# Designing a minibinder against a Chloroflexota nucleotidyl transferase domain

A loop phenylalanine, lying between a cluster of aspartates and a stretch of aliphatic side chains, is the landmark of this site. The target is a polymerase nucleotidyl transferase domain-containing protein from Chloroflexota. All structures and binding effects described here are computed, and none is measured.

Target sequence: MAGRTTQLVVESPLRRFAERLHEELGASRVLLFGSRARGMAASDSDYDVIVVAEHFAHIDPAARARGLRAIWYEEGGDGPMDILCLTPREFDLSCDRVTLIAAVAPETIDLLAS

Starting binder, 74 residues: DREIRRLRRLLRRLRAAIRALQQFLRRRRRNRDYDDDDDDDREAEFLLMLYYFFYRWAKKMLNRALRRRRRRDQ

The predicted pose of the binder on its target:
Amino acid sequence: MAGRTTQLVVESPLRRFAERLHEELGASRVLLFGSRARGMAASDSDYDVIVVAEHFAHIDPAARARGLRAIWYEEGGDGPMDILCLTPREFDLSCDRVTLIAAVAPETIDLLAS
Amino acid sequence: DREIRRLRRLLRRLRAAIRALQQFLRRRRRNRDYDDDDDDDREAEFLLMLYYFFYRWAKKMLNRALRRRRRRDQ
């Protein structure tokens, strides 16, 4: 039942975006969540994304997302994107401390998973 | 309806976590030991930023859900 929505998202500009982040930044996870991941998005809904990469450890958090939205639009992205950039340690910390990602995790789609 | 209740619970938990971290950081500033840590303060500041990100996101999702409910009820 739920697999159809996941297949549609994986075959979109989102997949190409995630692959470029893997290639260019070494991203280990690119996670879609929110209304787009649930298949409940209006046409003007944001894409909500978490990017996990060791590369971010050397970059001030406020600067980490620079240039990533441009990659999204270059790959054919069709709407605004909110991007949270974390190192793997920061991602693990957020999972452990508050169950915050666990609260959204049932609808999260890992765009780099095969 | 269940989504609205879930988002309201999430917002309450995030607000409580944000307040707790703000209190933690205020206490650290008053009692700071120069040998002790930048690491704990950096972690707390990171978590505060993280919780604010999800608070803003959850509030956005709640507003959308409330608009959808209003349209159904009309």

The binder's second helix runs across that landmark, the target's Phe33, and reaches the target's Asp46, Asp48 and Asp82 on one side and Leu86 and Leu93 on the other. Its first helix lies near the target's Leu100. Every replacement is in the binder, and each design is built on, and compared with, the best design so far.

Design 1. W57F is predicted to bind better. Trp57, in the second helix, packs against the target's Phe33, Gly34, Asp48 and Val104 and hydrogen-bonds to Asp48. Phenylalanine gives up that bond and the Val104 contact but keeps the rest, which suggests that a compact ring fits here and the bond is dispensable. The replacement is kept.

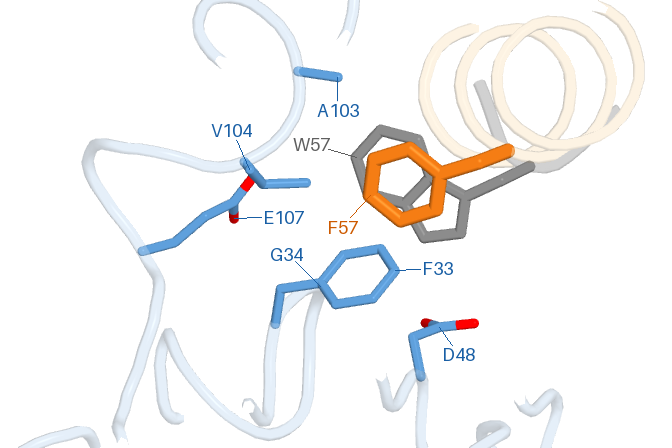
W57F by the target's Phe33, Gly34, Asp48 and Val104, with the old side chain in gray, the new one in orange and target residues in blue. These views use one predicted model apiece and draw its polar contacts as dashes; the text counts only contacts that most of the models share.

Design 2. With L10Y and R56E, predicted affinity falls sharply. The model cannot place this binder reliably. Leu10, in the first helix, rests on the target's Ala103, where tyrosine may be too bulky. Arg56 grazes the target's Asp82, which a glutamate would probably repel. Either could be responsible, and both are discarded.

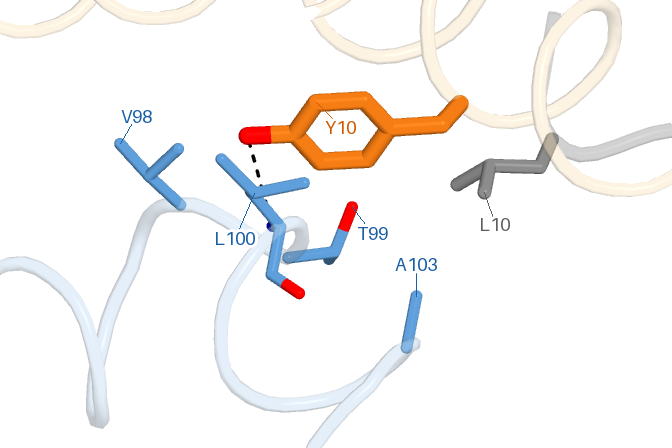
L10Y near the target's Val98, Thr99, Leu100 and Ala103.

Design 3. F46K with F57Y ranks far worse. No dependable binding arrangement emerges. Lysine puts a charge where the binder's Phe46 covers the target's Leu86, Glu90 and Leu93, while tyrosine adds a hydroxyl to the ring lying on the target's Phe33 and Gly34. Their separate costs are unknown, and neither is kept.

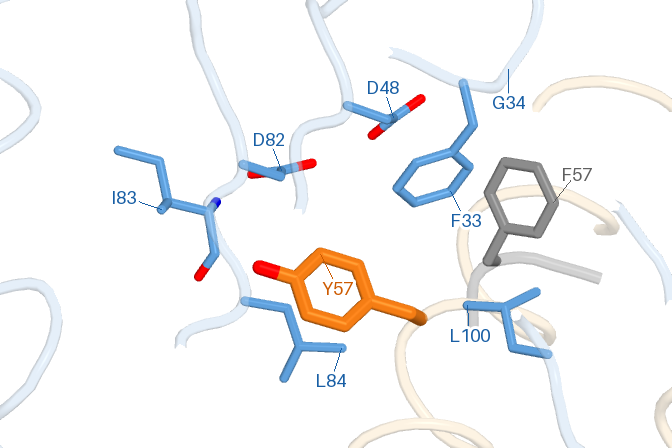
F57Y among the target's Phe33, Gly34, Asp48 and Asp82.

Design 4. E3D and L50W make the binder much less likely to bind, by the model. Its position on the target becomes uncertain. The shorter aspartate may weaken Glu3's salt bridge to the target's Arg38. Leu50 sits mid-interface against the target's Ser94, where there may be no room for tryptophan. Both are dropped.

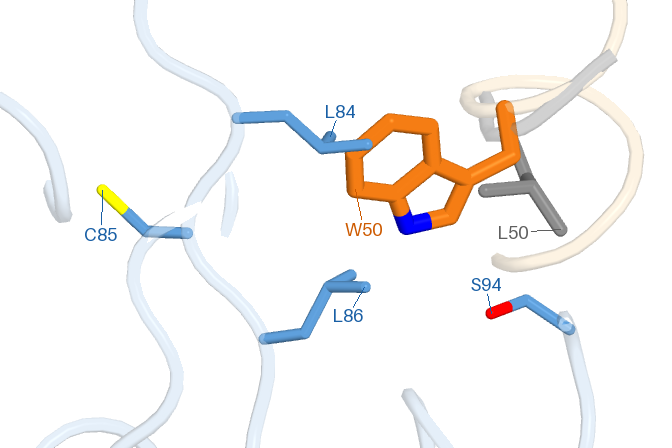
L50W, laid onto the earlier design's pose, by the target's Leu84, Leu86 and Ser94.

Design 5. M49E with M61E is predicted to bind much better. Glu49 keeps methionine's contact with the target's Pro61 and extends to Ala62. Met61 has no stable partner, whereas Glu61 forms a salt bridge with the target's Arg38, which the binder's Glu3 releases. The binder's Phe53 and Phe54 also reach the target's Ile50 and Ile101, respectively, although Phe54 leaves Leu84. The new bridge is a plausible contributor, but neither replacement is tested alone. Both carry forward.

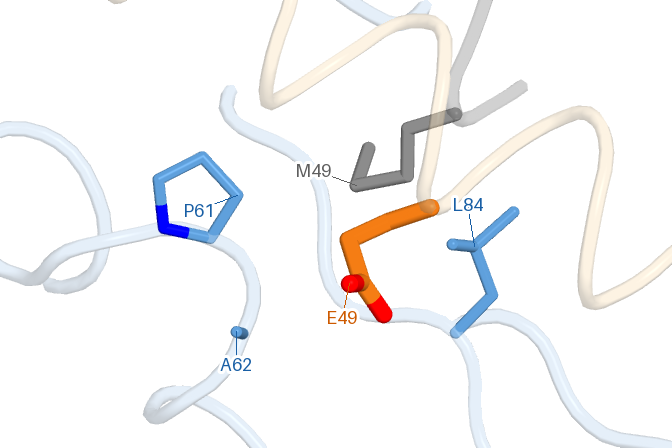
M49E beside the target's Pro61, Ala62 and Leu84.

Design 6. L14A ranks far worse. Leu14, in the first helix, packs against the target's Leu100, and alanine does not hold that contact. The second helix also adjusts: Leu50 gains packing, but Phe53 leaves the target's Ile50 and Arg56 loses its bridge to the target's Asp82. A large aliphatic side chain here may help seat both helices, and leucine stays.

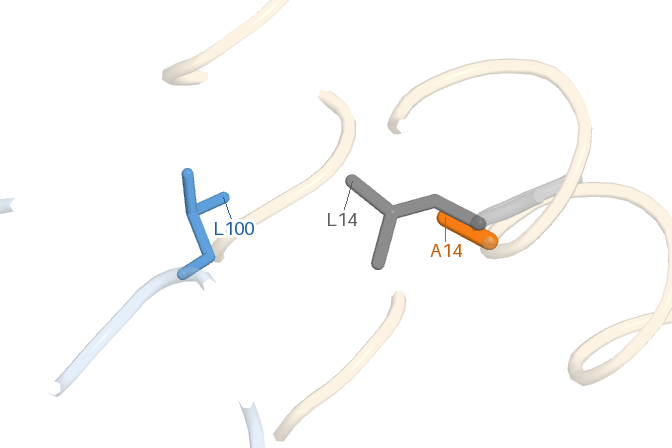
L14A opposite the target's Leu100.

Design 7. After F53N, predicted affinity drops steeply. Phe53 nestles among the target's Phe33, Asp48, Ile50, Asp82, Ile83 and Leu84. The small, polar asparagine touches only the target's Pro61, and the whole binder shifts, losing Glu49's packing and Arg56's salt bridge. The ring appears to anchor the helix in a largely hydrophobic hollow, and it is retained.

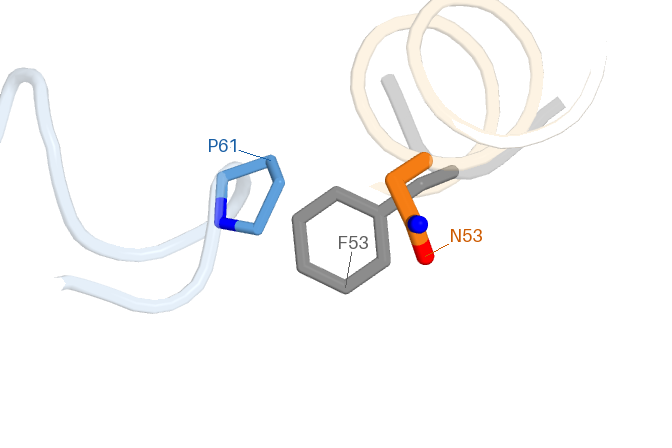
F53N near the target's Pro61, with the old binder laid onto the new pose.

Design 8. R42K with F53Y is predicted to bind far worse. Lys42 loses arginine's hydrogen bond to the backbone of the target's Ala57. Tyr53 still meets the target's Phe33 and Leu84 but loses the rest of the hollow, and the binder's Arg56 again parts from Asp82. The hydroxyl may keep the ring from settling in, though the lost hydrogen bond could also matter. Neither is adopted.

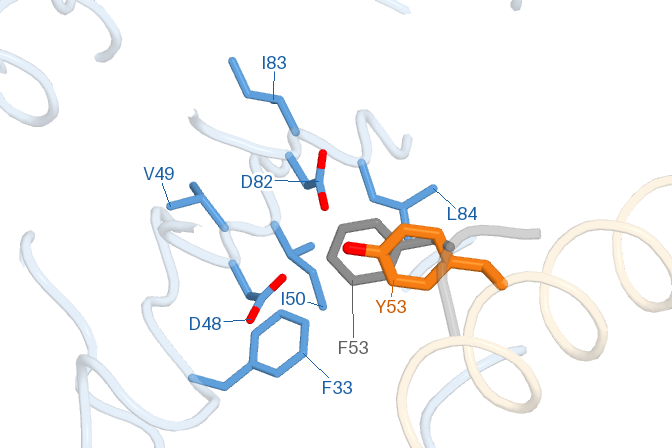
F53Y by the target's Phe33, Asp48, Ile50, Asp82, Ile83 and Leu84.

Design 9. L50I together with R64Y ranks worse. Leu50 lightly touches the target's Leu84 and Ser94, while isoleucine packs on Leu86 instead. Tyr64 removes a positive charge near the target's Arg38 but only brushes Met40. Elsewhere, the binder's Phe53 loses the target's Ile50 and the Arg56 bridge breaks, which may outweigh any relief of repulsion. Design 5 remains the best design so far.

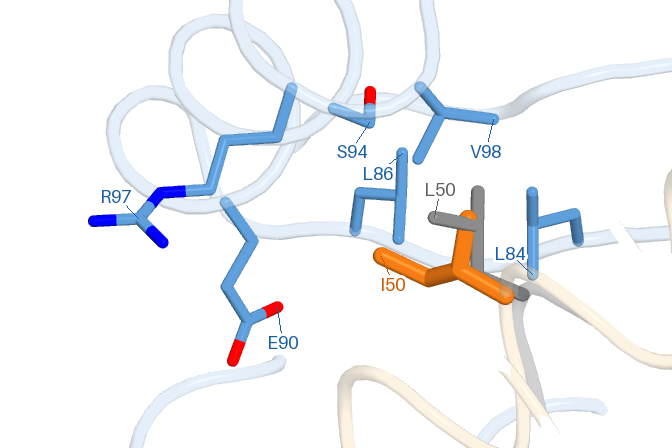
L50I among the target's Leu84, Leu86, Ser94 and Val98.

Design 10. With L47F and F57V, the binder is less likely to bind, by the model. Phe47 adds the target's Leu93 and Val98 to leucine's contact with Arg97. Val57, however, touches only the target's Asp82, abandoning the surface that phenylalanine covers around Phe33, Gly34 and Val104. The binder's Glu49 also loses its packing. Removing the ring is the likelier cause, but both replacements are set aside.

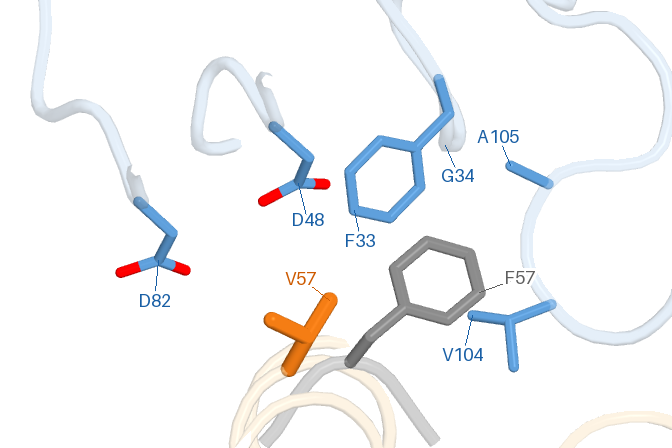
F57V near the target's Phe33, Gly34, Asp48, Asp82 and Val104.

Design 11. Predicted affinity rises with Y34E and F46W. Position 34, in the binder's loop, has no lasting target contact as either residue. Trp46 keeps phenylalanine's contacts with the target's Leu86 and Glu90 and spreads onto Pro61, Leu93 and Ser94. This broader coverage probably helps, although an indirect effect of the loop charge cannot be excluded. The pair becomes part of the best design so far.

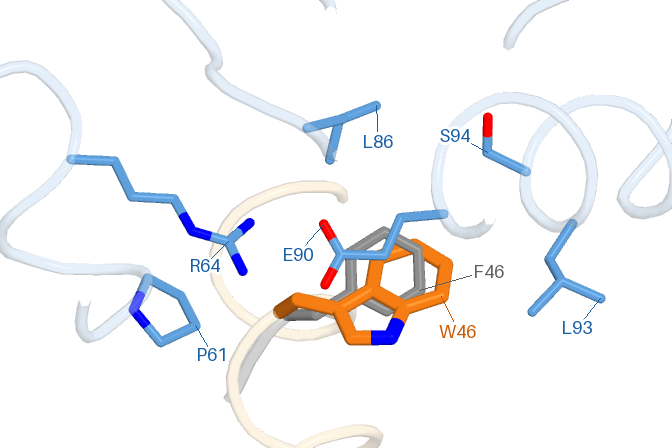
F46W against the target's Pro61, Leu86, Glu90, Leu93 and Ser94.

Design 12. L14I with R64Q ranks about the same. Leu14 has no steady target contact in the best design so far, while isoleucine packs on the target's Leu100. Gln64 gives up a hydrogen bond to the target's Ser35 but also removes the like charge beside Arg38. These effects may be small or may cancel, and neither replacement is taken up.

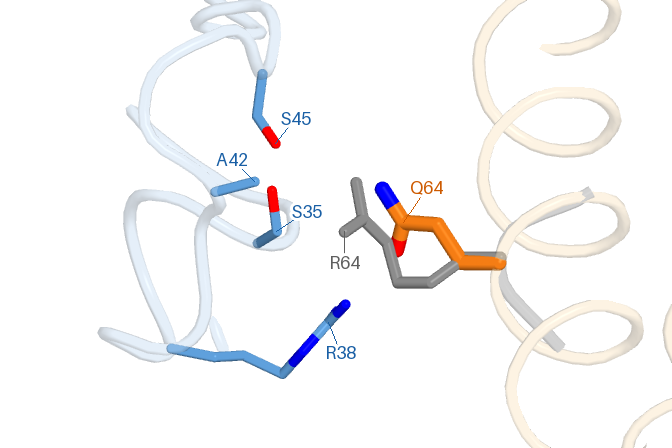
R64Q near the target's Ser35, Arg38 and Ser45.

Design 13. E49L with R56K is predicted to bind worse. Leu49 holds the target's Pro61 but loses Ala62. Lys56 preserves the salt bridge to the target's Asp82 and packs against it, while the binder's Lys60 stops packing on the target's Asp46. These modest changes do not clearly explain the result, and both replacements are dropped.

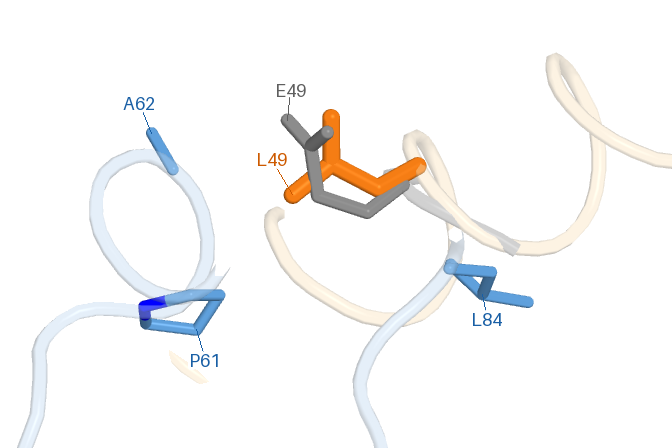
E49L beside the target's Pro61, Ala62 and Leu84.

Design 14. L10V with E45K ranks better. Valine, like leucine, only skims the target's Leu100. Lys45 keeps glutamate's contact with the target's Pro61 and adds a salt bridge to Asp60, and the binder's Tyr51 gains packing on the target's Arg97. Facing an aspartate with a positive charge instead of a negative one is the likelier source of the gain, though it is not isolated. Both are kept.

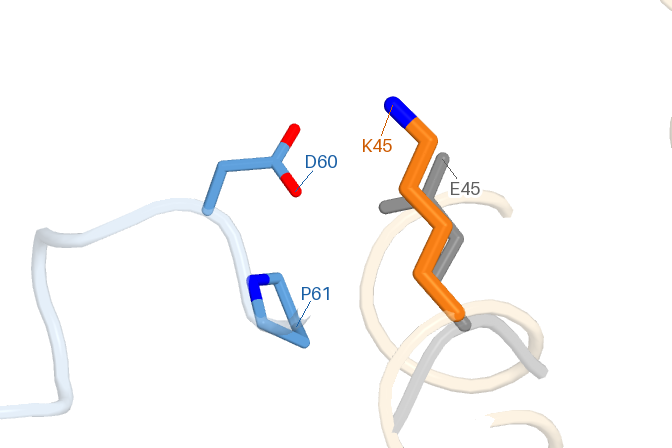
E45K next to the target's Asp60 and Pro61.

Design 15. V10A and Y55F leave predicted affinity essentially unchanged. Ala10 packs on the target's Leu100, which valine only grazes, and neither ring at position 55 has a stable target partner. Both positions seem to tolerate these trims, which are not carried forward.

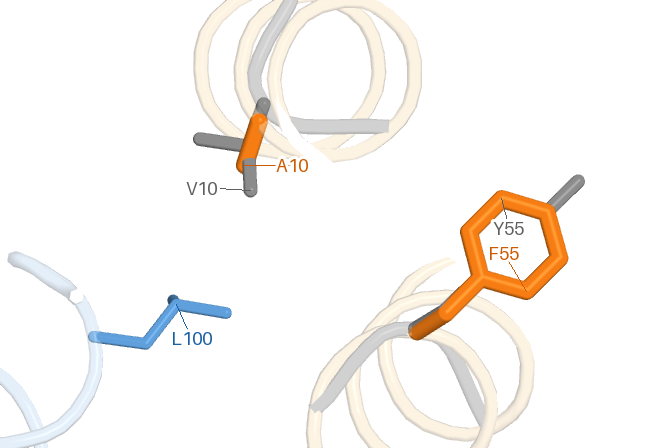
V10A and Y55F, shown with the target's Leu100.

Design 16. With Y51I and F53K, the binder is far less likely to bind, by the model. It no longer docks in a trustworthy position. Isoleucine removes the ring lying on the target's Arg97 and Val98, and lysine brings a charge to the hollow lined by the target's Phe33, Ile50 and Leu84. The latter fits the earlier losses at position 53, but either may contribute. Both are rejected.

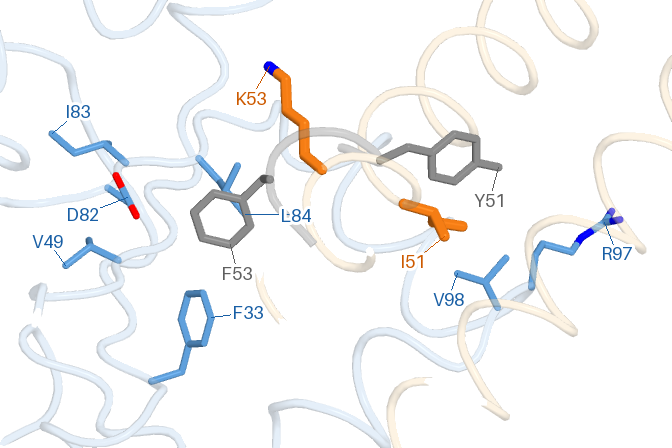
F53K and Y51I by the target's Phe33, Asp82, Leu84, Arg97 and Val98.

Design 17. W46Y with Y51E ranks worse. Tyr46 keeps the target's Pro61, Leu86 and Glu90 but misses Leu93. Glu51 forms no salt bridge with the target's Arg97 and hardly reaches Val98, both of which tyrosine packs against. The binder's Glu43 also loses its bridge to the target's Arg89. Reduced aromatic coverage is a plausible cause, and neither replacement is kept.

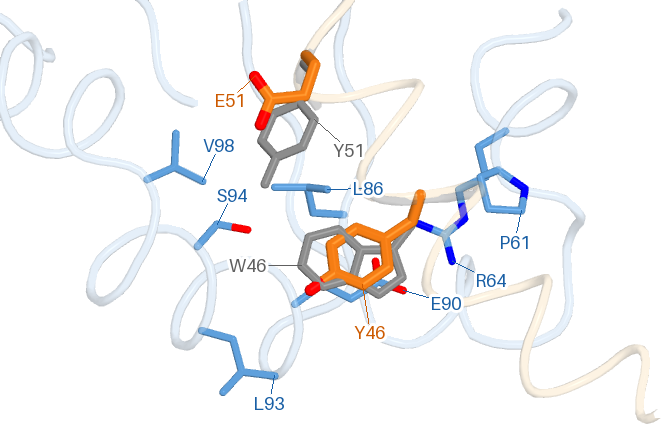
W46Y and Y51E near the target's Pro61, Leu86, Glu90, Leu93 and Val98.

Design 14 is the best overall. It carries L10V, Y34E, E45K, F46W, M49E, W57F and M61E, ranks far better than the starting binder and has a confidently predicted interface.

Final binder: DREIRRLRRVLRRLRAAIRALQQFLRRRRRNRDEDDDDDDDREAKWLLELYYFFYRFAKKELNRALRRRRRRDQ

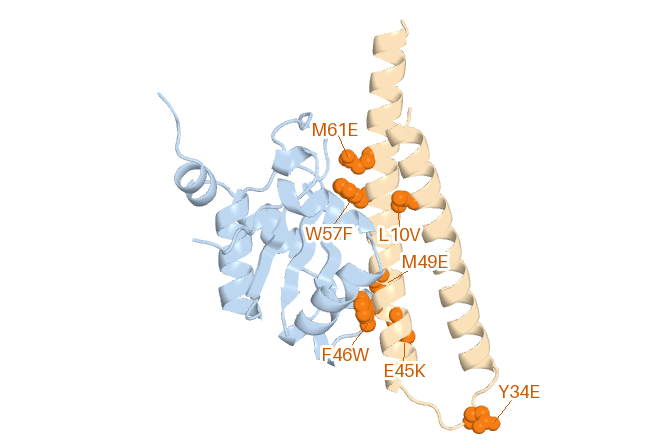
The final complex, with the target in pale blue, the binder in pale orange and side chains that differ from the start as orange spheres.

The predictions favor a helix with an aromatic face. Phenylalanine suits binder position 53, in the hollow by the target's Phe33, Ile50 and Leu84, and position 57, over Phe33 and Gly34. The best design also has Trp46 across the target's Leu86 and Leu93, and Leu50 and Tyr51 against Val98. Its Phe54, never varied, covers the target's Leu100 and Ile101. In the first helix, the model prefers a large aliphatic residue at position 14 and tolerates small ones at 10.

Around this core, the predictions favor complementary charges: the binder's Lys45 with the target's Asp60, Glu61 with Arg38, Glu43 with Arg89, and Arg56 and Lys60 with the aspartate cluster. Glutamate at binder position 49 appears to suit the target's Pro61 and Ala62.

The clearest things to avoid, by the model, are a small polar residue at binder position 53 and alanine at 14. Paired replacements also argue, less directly, against tyrosine or lysine at 53, tyrosine or valine at 57, lysine at 46, removing the ring at 51, large rings at 10 or 50, and an acidic residue facing the target's Asp82.